# Varying an antibody against a barstar domain-containing protein

The target was a barstar (barnase inhibitor) domain-containing protein from Eubacteriales.

Target sequence: MKIGREELEDLKEGLEKLTHFIRVMEGVKLPDFYRYFDAMKNNINIFFYAGCEDIEDFFPILERDWKASHTMFIGVQNYDLRREHPDIDPTVCLYFARLLADVGKYFERGNVEFAKEY

Starting antibody Fv, with heavy (HC) and light (LC) chains each numbered sequentially: VH: QVQLVQSGAEVKKPGASVKVSCKAFGYDFRFYNIHWVRQAPGQGLEWVGWINPFNGDTRYAQKFQGRVTMTRDTSISTAYMELSRLRSDDTAVYYCARGSDIPRYTVLDYWGQGTMVTVSS VL: DIQMTQSPSSVSASVGDRVTIACQASQSIGSSLNWYQQRPGKAPQLLIYKASNLESGVPSRFSGSGSGTDFTLTINSLQPEDFATYYCQQSQGDPYTFGGGTKLEIK

All structures and outcomes were computed rather than measured, with each effect judged by scoring a predicted interface.

## 1. HC position 102

The first variant carried tyrosine in place of HC Ile102, in CDR-H3. The starting antibody could not be placed reliably on the target, so the isoleucine's contacts were unknown. The variant was predicted to bind worse and was dropped. Its placement was also uncertain, leaving no structural explanation.

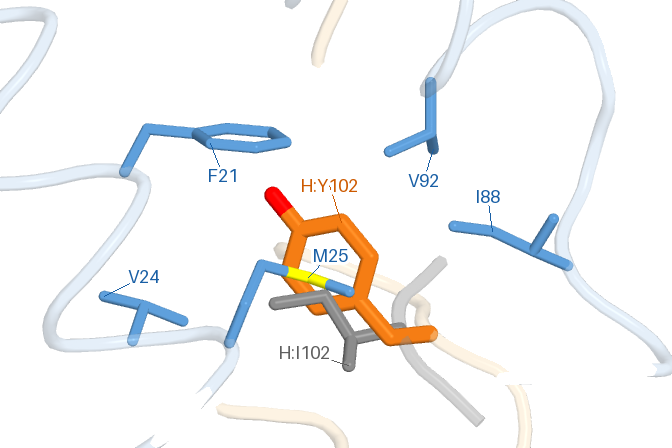
Tyrosine (orange) in place of HC Ile102 (gray), with target Phe21, Val24, Met25, Ile88 and Val92 (blue) and the old binder overlaid on the new pose. These views use one predicted model apiece and draw its polar contacts as dashes; the text follows the consensus of the predictions, so the two can differ.

## 2. LC position 50

Next came glutamate in place of LC Lys50, a CDR-L2 residue with no established contacts. This charge reversal was inferior by the score, and lysine stayed. The modelled complex was too uncertain to show why.

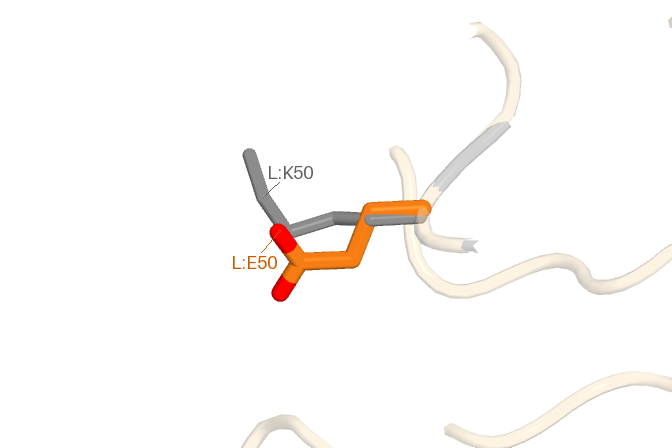
Glutamate in place of LC Lys50, with the old binder overlaid on the new pose and no target residue near enough to draw.

## 3. HC position 31

CDR-H1 received valine in place of HC Phe31, whose partners were likewise unknown. The variant was predicted to bind far better and became the best design so far. The complex was now well defined, with valine resting against target Glu13, Glu16 and Lys17. A compact side chain probably fitted this helical surface where a bulky ring could not.

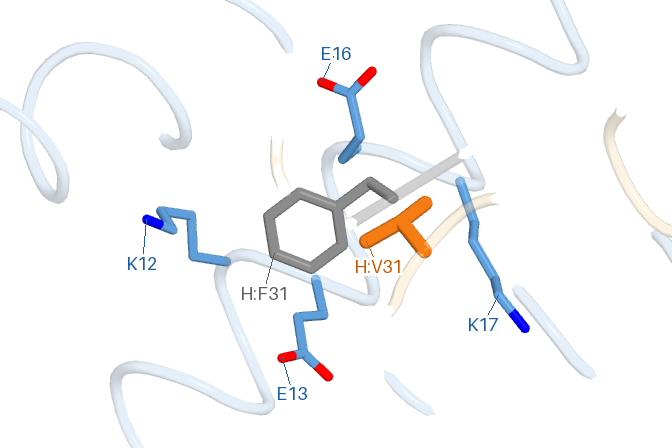
Valine in place of HC Phe31, with target Lys12, Glu13, Glu16 and Lys17.

## 4. LC position 92

This variant added tyrosine in place of LC Gln92, a CDR-L3 residue that made no consistent contact with the target. It was superior by the score and was carried forward. The tyrosine only grazed target Asp89, too little to explain the gain.

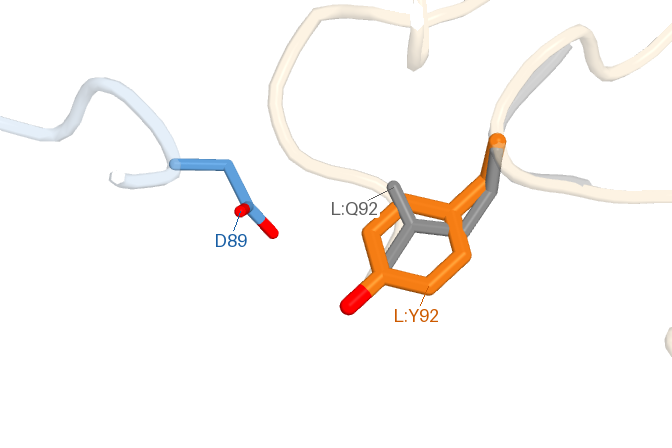
Tyrosine in place of LC Gln92, with target Asp89.

## 5. HC position 105

The next mutation put tryptophan in place of HC Tyr105, which lay against target Met25 and Val92 from CDR-H3. Predicted binding was far worse, so tyrosine was retained. The antibody no longer had a reliable placement, perhaps because the larger double ring fitted this hydrophobic patch poorly.

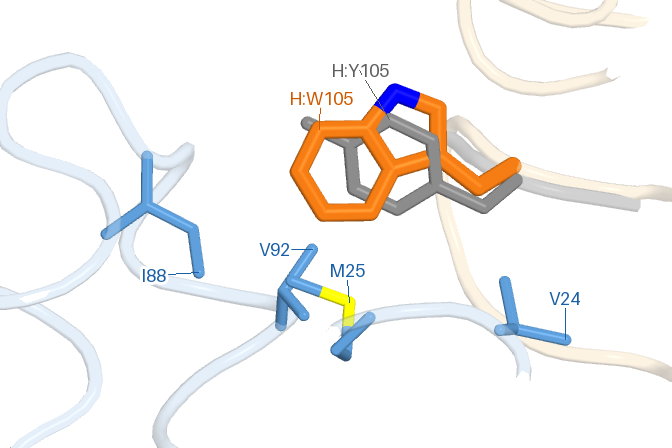
Tryptophan in place of HC Tyr105, with target Val24, Met25, Ile88 and Val92.

## 6. HC position 54

CDR-H2 took lysine in place of HC Phe54, which had no regular partner on the target. Predicted to bind better, this variant became the best design so far. The lysine lay against target Glu13 and formed a salt bridge with it, while LC Lys50 gained a hydrogen bond to target His85. Exchanging an idle ring for a complementary charge was the likely benefit.

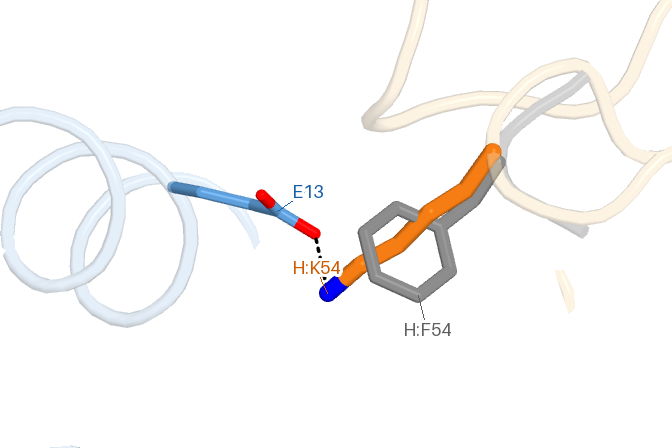
Lysine in place of HC Phe54, with target Glu13.

## 7. HC position 107

Isoleucine was tried in place of HC Val107, a CDR-H3 residue touching target Val24. Predicted binding was essentially unchanged, and valine stayed. Isoleucine met the same target residue, so its extra carbon apparently added little. The hydrogen bond from LC Lys50 to target His85 disappeared without evident cost.

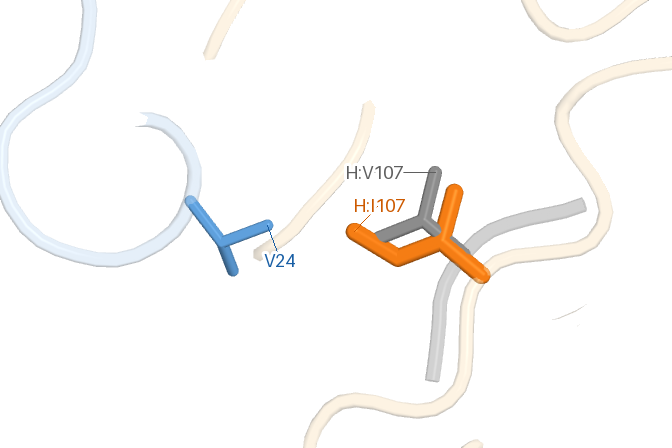
Isoleucine in place of HC Val107, with target Val24.

## 8. HC position 101

This variant had histidine in place of HC Asp101. The CDR-H3 aspartate formed a salt bridge with target Lys17, and both touched and hydrogen-bonded to target Tyr95. By the score the variant was inferior, and it was set aside. Histidine merely brushed those two residues, and LC Lys50 lost its bond to target His85. A mostly neutral ring presumably could not replace the carboxylate's polar interactions.

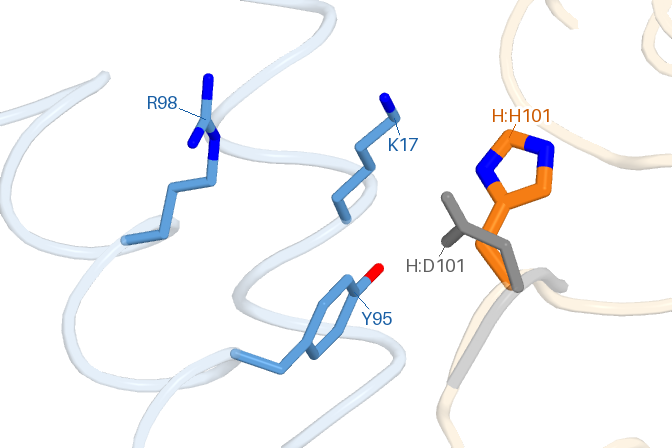
Histidine in place of HC Asp101, with target Lys17, Tyr95 and Arg98.

## 9. HC position 109

Near the end of CDR-H3, glutamate went in place of HC Asp109, which scarcely reached target His20. The variant was about level by the score and was not adopted. The longer side chain leaned on target His20 and hydrogen-bonded to it, and HC Arg30 met target Glu13, while the bond between LC Lys50 and target His85 vanished. Additional contacts thus did not guarantee a predicted gain.

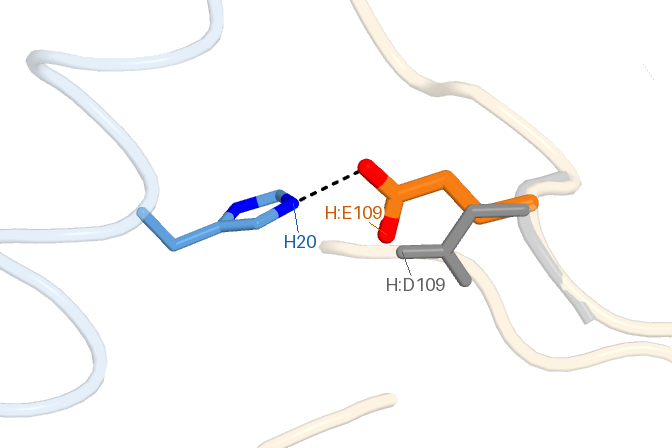
Glutamate in place of HC Asp109, with target His20.

## 10. HC position 32

CDR-H1 received asparagine in place of HC Tyr32, which hydrogen-bonded to target Glu16 and lay against both that residue and target His20. The variant was predicted to bind worse and was discarded. Asparagine kept no consistent hold on the target, probably because it was too short. HC Asp28 also ended up near target Glu16, a potentially repulsive pairing of negative charges.

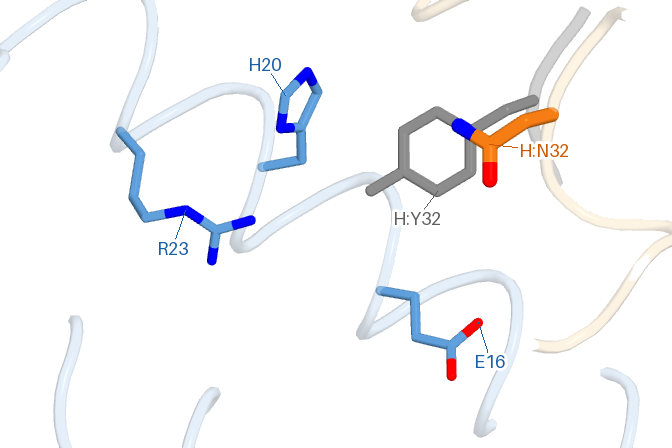
Asparagine in place of HC Tyr32, with target Glu16, His20 and Arg23.

## 11. HC position 105

Tryptophan in place of HC Tyr105 was now tested with HC Lys54 present. The tyrosine still rested on target Met25 and Val92. This variant was inferior by the score to the best design so far, so tyrosine remained. Tryptophan kept both contacts and reached target Ile88, and HC Arg30 met target Glu13. However, HC Lys54 lost its packing against target Glu13, and LC Lys50 its bond to target His85. Accommodating the larger ring may have disturbed the wider interface.

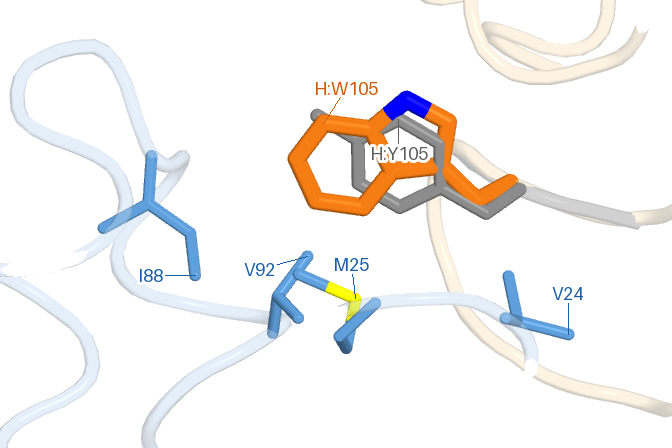
Tryptophan in place of HC Tyr105, beside target Val24, Met25, Ile88 and Val92.

## 12. HC position 101

Another mutation put isoleucine in place of HC Asp101, the partner of target Lys17 and Tyr95. Predicted binding worsened, and aspartate was kept. Isoleucine touched target Lys17 but could form neither the salt bridge nor the hydrogen bond. HC Ser100 and HC Ile102 settled against target His20, while LC Lys50 lost its bond to target His85. As with histidine, losing the carboxylate was the likely cause.

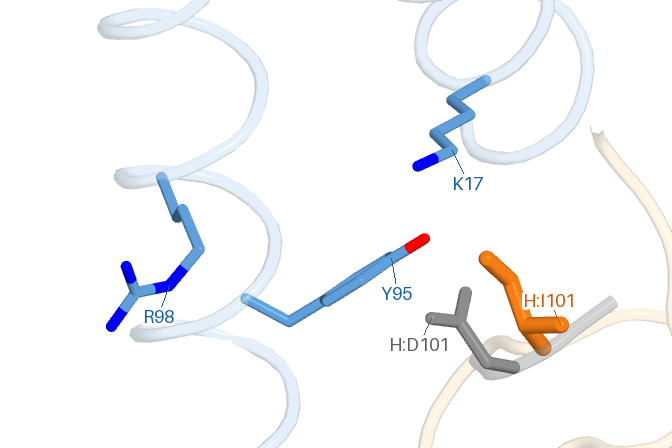
Isoleucine in place of HC Asp101, with target Lys17, Tyr95 and Arg98.

## 13. LC position 53

CDR-L2 took serine in place of LC Asn53, which lightly brushed target Val24 and Gly27. The score hardly moved, and asparagine stayed. Serine had no regular target contact, suggesting a peripheral position. HC Lys54 lost its packing against target Glu13 and LC Lys50 its bond to target His85, so those losses alone probably did not explain variant 11.

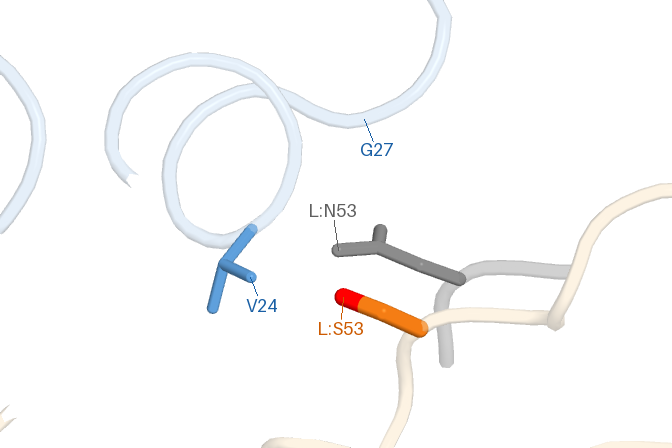
Serine in place of LC Asn53, with target Val24 and Gly27.

## 14. HC position 107

Leucine was tested in place of HC Val107, which sat against target Val24. The variant was predicted to bind about equally well and was not carried forward. Leucine preserved that contact, although the bond from LC Lys50 to target His85 was again absent. All three branched hydrophobic residues seemed to serve similarly here.

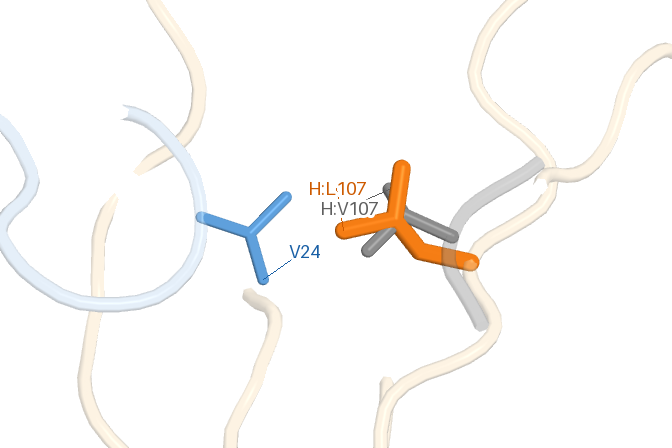
Leucine in place of HC Val107, with target Val24.

## The resulting design

The best design overall was variant 6, with valine in place of HC Phe31, lysine in place of HC Phe54 and tyrosine in place of LC Gln92. It had a confidently modelled interface and was predicted to bind far better than the starting antibody.

Final sequence: VH: QVQLVQSGAEVKKPGASVKVSCKAFGYDFRVYNIHWVRQAPGQGLEWVGWINPKNGDTRYAQKFQGRVTMTRDTSISTAYMELSRLRSDDTAVYYCARGSDIPRYTVLDYWGQGTMVTVSS VL: DIQMTQSPSSVSASVGDRVTIACQASQSIGSSLNWYQQRPGKAPQLLIYKASNLESGVPSRFSGSGSGTDFTLTINSLQPEDFATYYCQQSYGDPYTFGGGTKLEIK

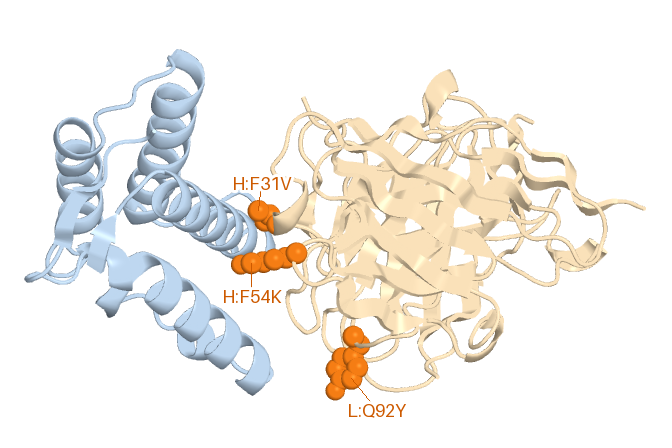
The whole final complex, with the target pale blue, the antibody pale orange and side chains differing from the start as orange spheres.

## What this target wants from a binder

Along the target helix bearing Glu13, Glu16, Lys17 and His20, the predictions favored a compact valine at HC 31, a hydrogen-bonding aromatic at HC 32, a positive charge at HC 54 and a carboxylate at HC 101.

The target's hydrophobic patch of Phe21, Val24, Met25, Val92 and Tyr95 was covered largely by CDR-H3. There the predictions favored isoleucine at HC 102 and tyrosine at HC 105, while HC 107 tolerated valine, isoleucine or leucine. They also favored lysine at LC 50, beside target Met25, and tyrosine at LC 92, for unclear reasons.

Other modelled contacts went untested: HC Ser100 with target His20, HC Pro103 with target Thr91 and Tyr95, HC Arg104 with target Asp89 and Val92, and LC Tyr49 with target Arg23 and Val24.

The predictions argued against bulkier rings at HC 31, 102 and 105, shortening HC Tyr32, removing the charge of HC Asp101 and reversing that of LC Lys50.